The target was Xaa-Pro dipeptidase from Lactobacillales.

Target sequence: MSGDYADKCFEIGFEYANSERTETDVVAKIEYEMKRMGVPQMSFETIVLSGARAANPHGMPEDVKIQDNKLLLFDLGVMKNGYASDATRTISIGKPSDFDADIHKIVLEAQMAAMDFVKPGVSALEIDKVARDVITKAGYGEYFVHRLGHGIGMDVHEFPSIGGSEDIIIEEGMCFSDEPGIYIPGKVGVRIEDCLYVTETGCEPLTKTNKELMIF

Starting minibinder sequence: MSREEKAELREILEALYELDIAVYRLQGYVYAEANGKATPPIYISDSEEAKAYRALARILAKDAEKSTKALYKIADILDEIIYEVRRLLRQ

This is the structural model for those sequences.
Amino acid sequence: MSGDYADKCFEIGFEYANSERTETDVVAKIEYEMKRMGVPQMSFETIVLSGARAANPHGMPEDVKIQDNKLLLFDLGVMKNGYASDATRTISIGKPSDFDADIHKIVLEAQMAAMDFVKPGVSALEIDKVARDVITKAGYGEYFVHRLGHGIGMDVHEFPSIGGSEDIIIEEGMCFSDEPGIYIPGKVGVRIEDCLYVTETGCEPLTKTNKELMIF
Amino acid sequence: MSREEKAELREILEALYELDIAVYRLQGYVYAEANGKATPPIYISDSEEAKAYRALARILAKDAEKSTKALYKIADILDEIIYEVRRLLRQ
């Protein structure tokens, strides 16, 4: 339910974003369209970050122009029926450099590897390790500067933590984010995130927007 | 809270974010050292900052299990403090 609206946010944002607009122009368009569709509240402040500005994992959108031939990171979610959503996609505006495309590919591989590992009975620390191993093996481990994920439900930031000092055993019905990232100061930032619902035998992502690098 | 107090709290939050990133960055290098991972293929690996992280990480990786637990414990506490600061700013 709230994931379907997050997918719609991405659709609106991807269509509207270009180098004639600012990061905040795109934020405003997404949130305006959500309000018109009867979704009055985002689950947190919408993030749109162009190029090297996405290399700050805590970055916030500003009144600055979106750059051609650079990546564009969207992190967003809506509140619907008392439940929060949280999803991140990174696209390219114009042709990306080979370097930027390679970073995106590595993050996607990490995100998919973690998701494929999730099922009841596995360790939350091992889920983080699966994603972290992919990024570290590629040589970028020092730039994955946060834990893999966090729980989500009626709040954006709930138990359990995926990563950190203490472990948790994943159980059917748990919901948490899977959001590896690589953030290289002054160069590029990529995050790819789905929230995962743990099923009897694995998990299902709550958002369906394409995670492969799309070029607009 | 007054506008002035919130402005100061935002400055504190920025400092906490910088520390949080540094803790995770150091942990990432410790992890790489402990697992014998390749040198990063990017240009910033030559910076004096990167050299300092690698030097410290090699020392810490001599007992990687202990060091990793310590760094993640610091990160957990720091993330909790950051959460509370953000909560205060929303009020």
């Amino acid at each position: 339910m709230s994931g379907d609206y997050a997918d719609k946010c991405f659709e609106i944002g991807f269509e509207y974003a270009n180098s004639e607009r600012t990061e905040t122009d795109v934020v405003a368009k997404i949130e305006y369209e959500m309000k018109r569709m009867g979704v009055p509240q985002m689950s947190f402040e919408t993030i749109v970050l162009s190029g090297a500005r996405a290399a700050n994992p805590h970055g916030m959108p500003e009144d600055v122009k979106i750059q051609d031939n650079k990546l564009l990171l969207f992190d967003l979610g809506v509140m619907k029926n008392g439940y929060a959503s949280d999803a991140t996609r990174t696209i390219s505006i114009g042709k990306p450099s080979d370097f930027d495309a390679d970073i995106h590919k590595i993050v996607l591989e990490a995100q998919m590897a973690a998701m494929d590992f999730v099922k009841p009975g596995v360790s939350a620390l091992e889920i983080d390790k699966v994603a972290r191993d992919v990024i570290t093996k590629a040589g970028y481990g020092e730039y994955f500067v946060h834990r893999l994920g966090h729980g989500i439900g009626m709040d954006v930031h709930e138990f359990p933590s995926i990563g950190g000092s203490e472990d948790i055993i994943i159980e059917e019905g748990m919901c948490f984010s899977d959001e590896p990232g690589i953030y290289i100061p002054g160069k590029v930032g990529v995050r790819i995130e789905d929230c995962l619902y743990v099923t009897e035998t694995g998990c299902e992502p709550l958002t369906k927007t394409n995670k492969e690098l799309m070029i607009f | 809270m007054s506008r002035e107090e919130k402005a100061e709290l935002r400055e504190i939050l920025e400092a906490l974010y910088e520390l949080d990133i540094a803790v995770y960055r150091l942990q990432g290098y410790v992890y790489a050292e402990a697992n014998g991972k390749a040198t990063p293929p990017i240009y910033i690996s030559d910076s004096e900052e990167a050299k300092a992280y690698r030097a410290l990480a090699r020392i810490l990786a001599k007992d990687a299990e202990k060091s990793t637990k310590a760094l993640y414990k610091i990160a957990d506490i720091l993330d909790e403090i950051i959460y509370e600061v953000r909560r205060l700013l929303r009020q």

All structures and binding changes described here were computational predictions, not measurements.

The binder with Tyr17Asn and Tyr24Thr was predicted to be a far weaker hit than the starting design, which remained the incumbent. In the binder's first helix, Tyr17 had rested against target His58, and Tyr24 against target Val145 and His146. The variant could not be placed reliably on the target. Small polar side chains probably could not replace the broad aromatic surfaces, although the two losses were not separated.

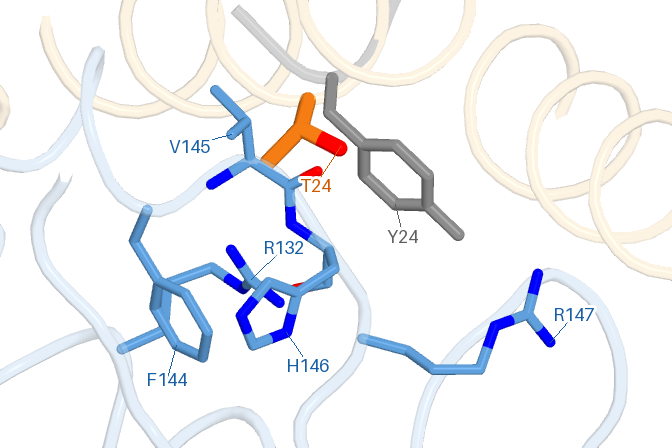
Tyr24Thr laid onto the earlier pose near target Val145 and His146, with the old side chain in gray, the new one in orange and target residues in blue. Here and below, any dashes link polar atoms that lie close in one sampled model; the description keeps to bonds found in a majority of the models.

Tyr24Asp with Pro40Thr was expected to weaken the complex greatly, and the pair was discarded. It removed the ring that met target Val145 and His146, along with a binder loop proline that had lain against target Gly139. Again, no dependable binding mode emerged. Burying a carboxylate beside a valine would be costly, but the loop mutation may also have contributed.

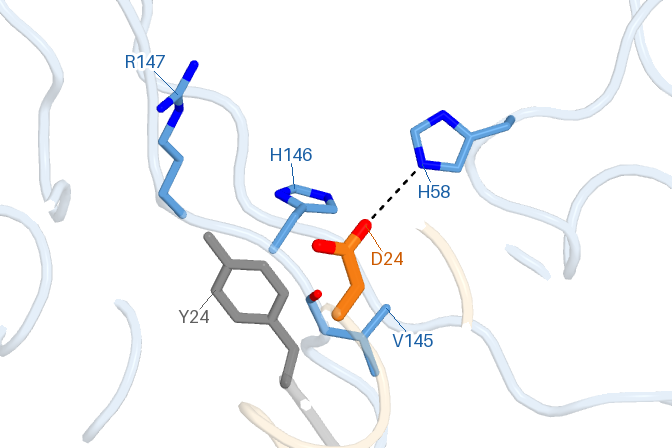
Tyr24Asp with target His58, Val145, His146 and Arg147.

Pro41Glu left the binder's predicted affinity about the same and was not retained. This loop proline had only grazed target Gly139, and the glutamate found no lasting partner, suggesting that little depended on this side chain. Elsewhere, binder Tyr29 gained a hydrogen bond to target Glu142 without evident benefit.

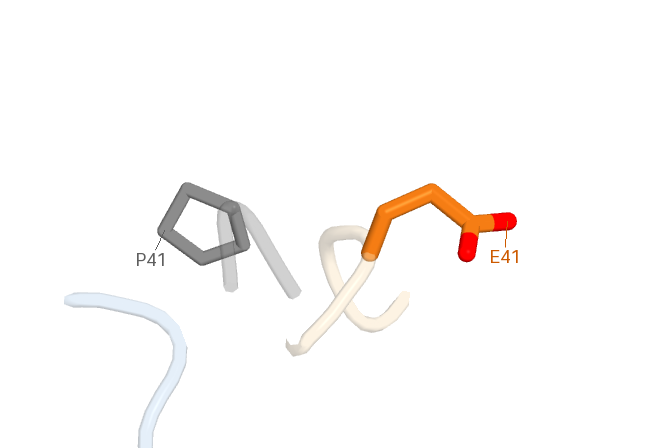
Pro41Glu, with the old binder laid onto the new pose and no target residue near enough to be drawn.

In silico, the Tyr24Trp variant's affinity improved over the starting design, and it became the incumbent. The tryptophan kept the contacts with target Val145 and His146 and also reached target Arg132 and Arg147. Its larger ring system probably covered this patch more fully, and indoles generally pair well with arginine side chains. Binder Tyr72, in the third helix, also changed partners, leaving target Gly164, meeting target Leu125 and Gly163, and hydrogen bonding to target Asp128.

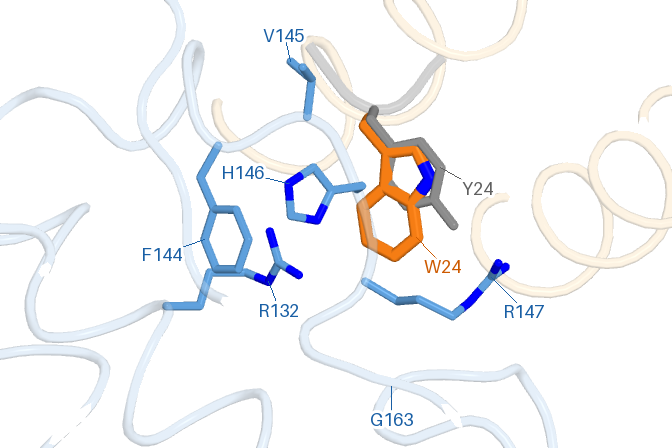
Tyr24Trp with target Arg132, Val145, His146 and Arg147.

Computed against the incumbent, Asp79Glu was neutral for binding and was not adopted. In the binder's third helix, Asp79 had both leaned on target Arg147 and formed a salt bridge with it. Glutamate preserved only the salt bridge, suggesting that either acid's length could serve. The hydrogen bond from binder Tyr29 to target Glu142 reappeared.

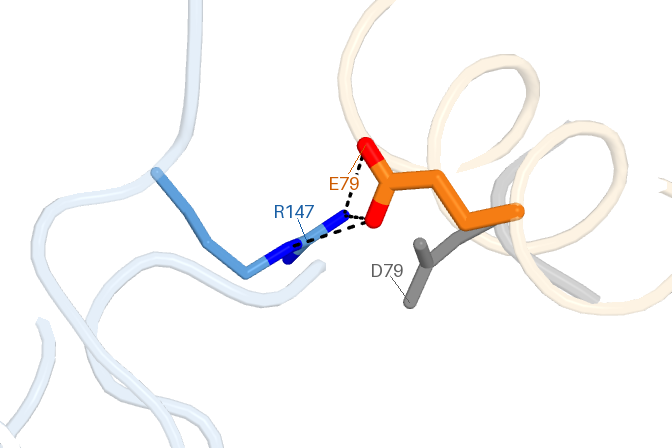
Asp79Glu with target Arg147.

The modeled complex suggested that Arg25Trp with Tyr43Trp loosened binding, so the incumbent stood. Binder Trp25 kept the arginine's contact with target Glu142, added a hydrogen bond to that residue's backbone and touched target Val145. In the binder loop, Trp43 met target Phe99, Ile184 and Lys187 just as tyrosine had. These local contacts did not explain the decline. Possible causes were the loss of a positive charge beside target Glu142 and the withdrawal of binder Tyr72 from target Leu125 and Gly163.

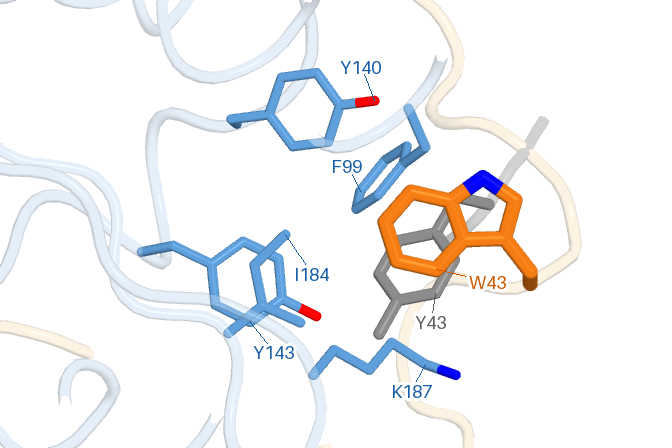
Tyr43Trp with target Phe99, Ile184 and Lys187.

The binder with Tyr17Lys and Arg25Ile was a far weaker predicted hit than the incumbent and was set aside. The original residues had contacted target His58 and Glu142, respectively, whereas the variant's placement was too uncertain to assign contacts. This second large decline involving binder Tyr17 suggested that its ring mattered against the histidine, though removing the arginine from beside an acidic residue could also have been responsible.

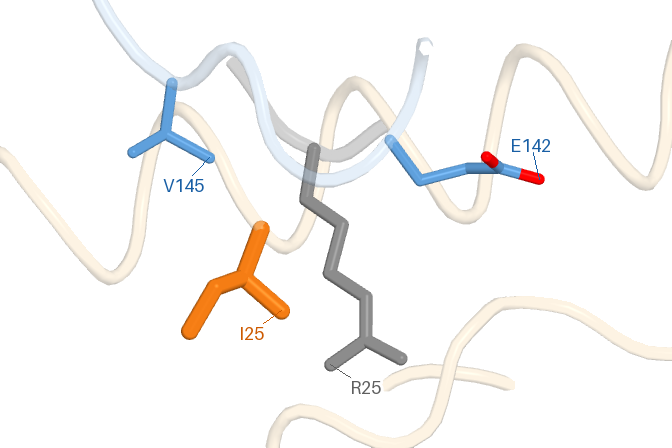
Arg25Ile with target Glu142 and Val145.

Ile44His was expected to leave the strength of the complex essentially unchanged, and it was not carried forward. The loop isoleucine had brushed target Glu142 and Tyr143, and histidine only brushed the latter, consistent with a peripheral position. Binder Tyr29 once more formed its hydrogen bond to target Glu142.

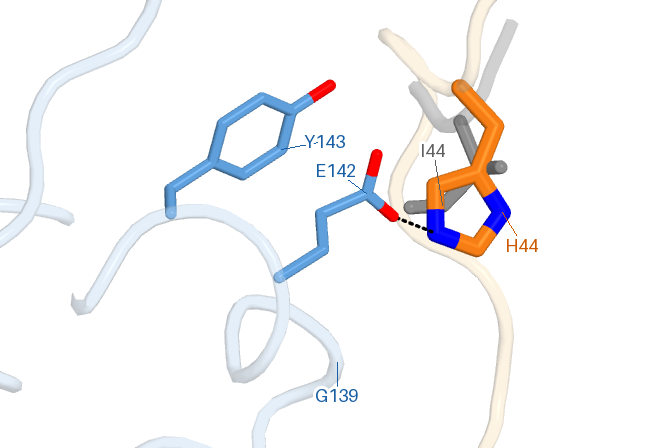
Ile44His with target Gly139, Glu142 and Tyr143.

Together, Lys37Glu and Tyr72Lys kept predicted affinity roughly level, leaving the incumbent in place. In the binder loop, Glu37 gave up the lysine's contact with target Thr136. Binder Lys72 still lay against target Leu125 and Ser165 and now met Gly164, while a hydrogen bond to the backbone of target Gly163 replaced the one to target Asp128. Unless opposing effects had canceled, binder position 72 did not require an aromatic ring.

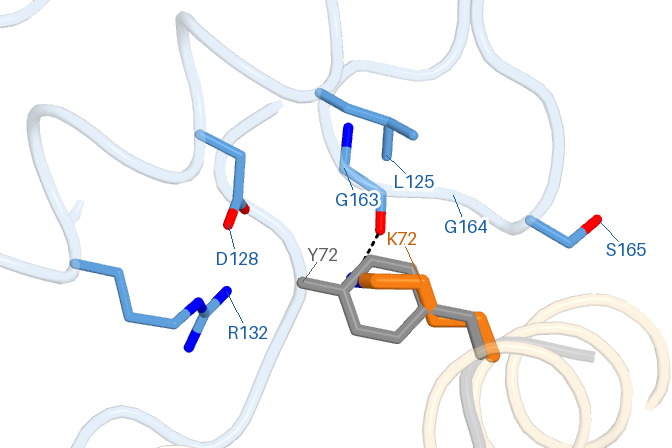
Tyr72Lys with target Leu125, Asp128, Gly163, Gly164 and Ser165.

In silico, the affinity of the variant with Trp24Ser and Tyr29Lys declined sharply, and both mutations were dropped. Binder Ser24 touched target Val145 and hydrogen bonded to its backbone, but lost target Arg132, His146 and Arg147. Farther along the first helix, Lys29 kept the tyrosine's contact with target Glu142 and added a salt bridge. Among other rearrangements, binder Asp20 gained a hydrogen bond to target His58, while binder Ile21 and Arg25 lost target Val145 and Glu142, respectively. The new polar bonds apparently could not make up for the lost packing.

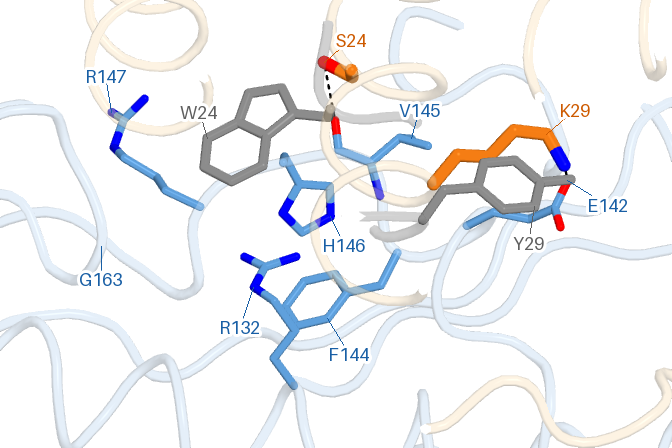
Trp24Ser and Tyr29Lys with target Arg132, Glu142, Val145, His146 and Arg147.

The modeled complex suggested that Tyr43Ile did not appreciably change binding, and the tyrosine was kept. Its ring had sat against target Phe99, Ile184 and Lys187, whereas isoleucine made no persistent contact. This loop interaction therefore seemed dispensable, although the returning hydrogen bond between binder Tyr29 and target Glu142 may have offset a loss.

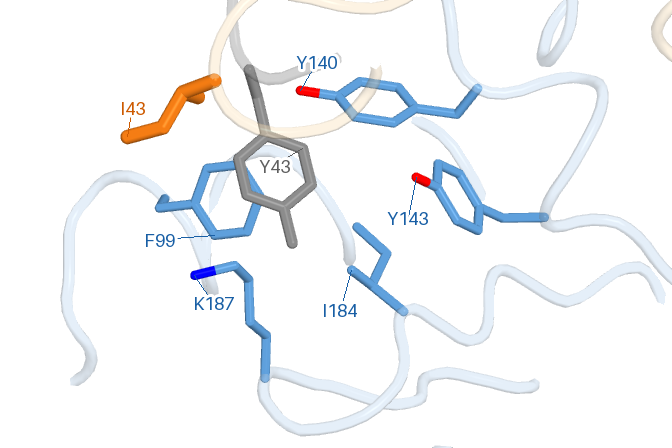
Tyr43Ile with target Phe99, Ile184 and Lys187.

For Lys37Arg with Ala75Arg, the computed outcome was negative for binding, and the incumbent was retained. Binder Arg37 only skimmed target Thr136 and Lys137, where lysine had packed against the threonine. In the third helix, Arg75 exchanged alanine's marginal contact with target Arg147 for equally faint ones with target Gly163 and Gly164. Binder Tyr72 lost its hydrogen bond to target Asp128 and its contact with Gly163. A bulky cation near target Arg147 may have been unfavorable, but neither mutation was tested alone.

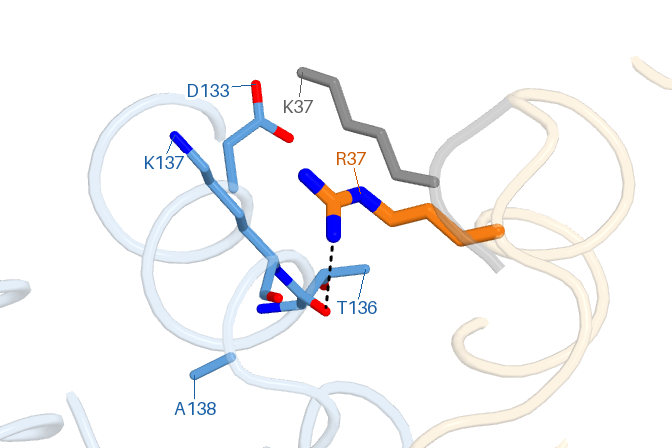
Lys37Arg with target Thr136 and Lys137.

The binder with Lys37Val and Ser45Glu was predicted to be a stronger hit and became the incumbent. Both mutations lay in the binder loop. Val37 contacted target Thr136 as lysine had, and neither serine nor glutamate at position 45 engaged the target consistently. The contacts thus left the gain unexplained.

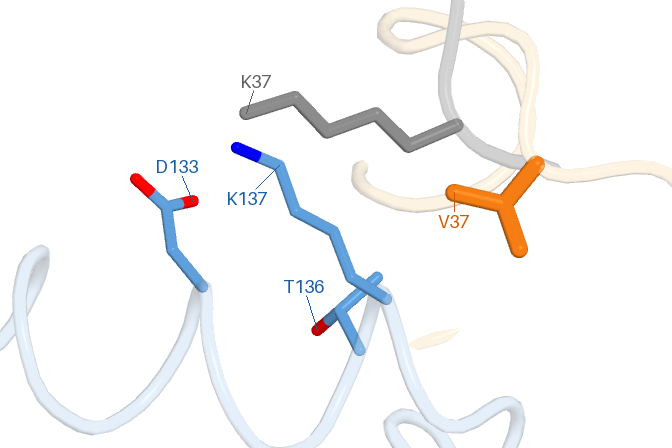
Lys37Val with target Asp133, Thr136 and Lys137.

Gly28Leu was expected to weaken the complex severely and was rejected. This glycine in the binder's first helix had lightly touched target Gly141 and Glu142. Leucine pressed against Glu142, the binder shifted, and binder Tyr31 lost its contacts with target Lys129 and Asp133, including a hydrogen bond to the latter. The helix probably approached the target too closely here to accommodate a bulky side chain.

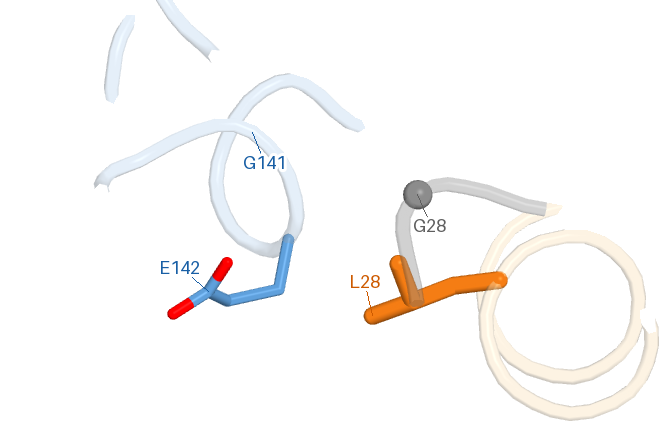
Gly28Leu with target Gly141 and Glu142.

Gln27Phe and Tyr72Ala together raised predicted affinity, and both entered the incumbent. In the binder's first helix, Gln27 had lacked a stable partner, whereas phenylalanine lay against target Arg132, which binder Tyr31 now also met. Binder Ala72 retained only target Ser165, giving up Leu125, Gly163 and the hydrogen bond to Asp128. Binder Tyr31 and Asp76 lost packing against target Lys129 and Ser165, respectively. Surrounding the arginine with aromatic rings plausibly outweighed these losses, although trimming position 72 may itself have helped.

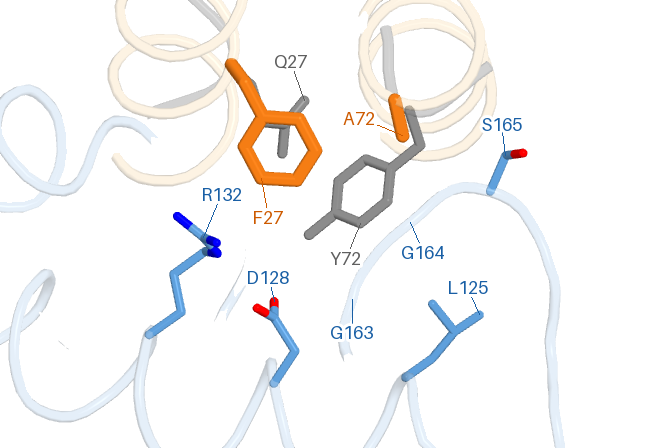
Gln27Phe and Tyr72Ala with target Leu125, Asp128, Arg132 and Ser165.

In silico, the Tyr29Glu variant's affinity improved over the incumbent, and the mutation was kept. Like tyrosine, the glutamate contacted target Glu142, but it brought like charges together, which would ordinarily be unfavorable. The benefit may have arisen in the binder loop, where Val37 gained target Gly139, and Ala38 settled against target Lys137 with a hydrogen bond between their backbones. Binder Ile44 meanwhile lost target Tyr143 and Ile184.

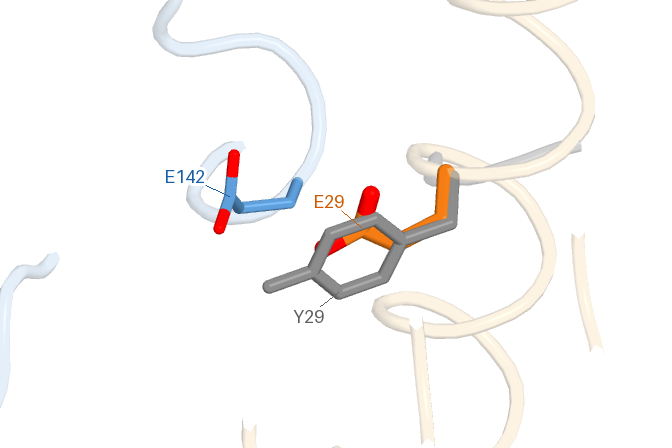
Tyr29Glu with target Glu142.

The best design overall carried Tyr24Trp, Gln27Phe, Tyr29Glu, Lys37Val, Ser45Glu and Tyr72Ala. Its predicted binding was far better than that of the starting design, and its interface was modeled with confidence.

Final sequence: MSREEKAELREILEALYELDIAVWRLFGEVYAEANGVATPPIYIEDSEEAKAYRALARILAKDAEKSTKALAKIADILDEIIYEVRRLLRQ

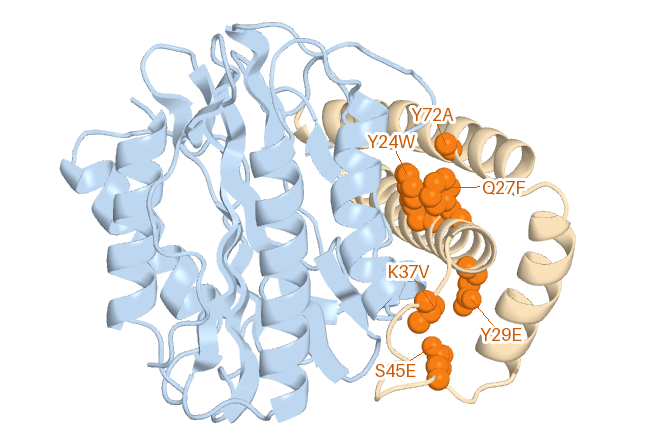
The whole final complex, with the target in pale blue, the binder in pale orange and side chains that differ from the start as orange spheres.

Overall, the predictions favored a binder whose first helix presented an aromatic face to the target. The clearest preference was for tryptophan at binder position 24, spanning target Arg132, Val145, His146 and Arg147. On one side, binder Tyr17 and Ile21 covered the region around target His58. On the other, binder Phe27 and Tyr31 met target Arg132, with the tyrosine also hydrogen bonding to target Lys129 and Asp133. Polar support in the final model came from binder Arg25 paired with target Glu142, binder Asp76 bonded to target Ser165, and an acid at binder position 79 facing target Arg147.

The binder loop made backbone hydrogen bonds to target Lys137 and Tyr140 and tolerated the single mutations tried at positions 41, 43 and 44. Binder Val37 and Glu45 were favored as a pair, and Glu29 despite its like-charged neighbor, while position 72 could be small. The predictions disfavored variants that put a small polar residue at binder position 24, added bulk at Gly28, replaced Tyr17 or Arg25, or placed arginines at both 37 and 75. Of these liabilities, only leucine at position 28 was isolated by a single mutation.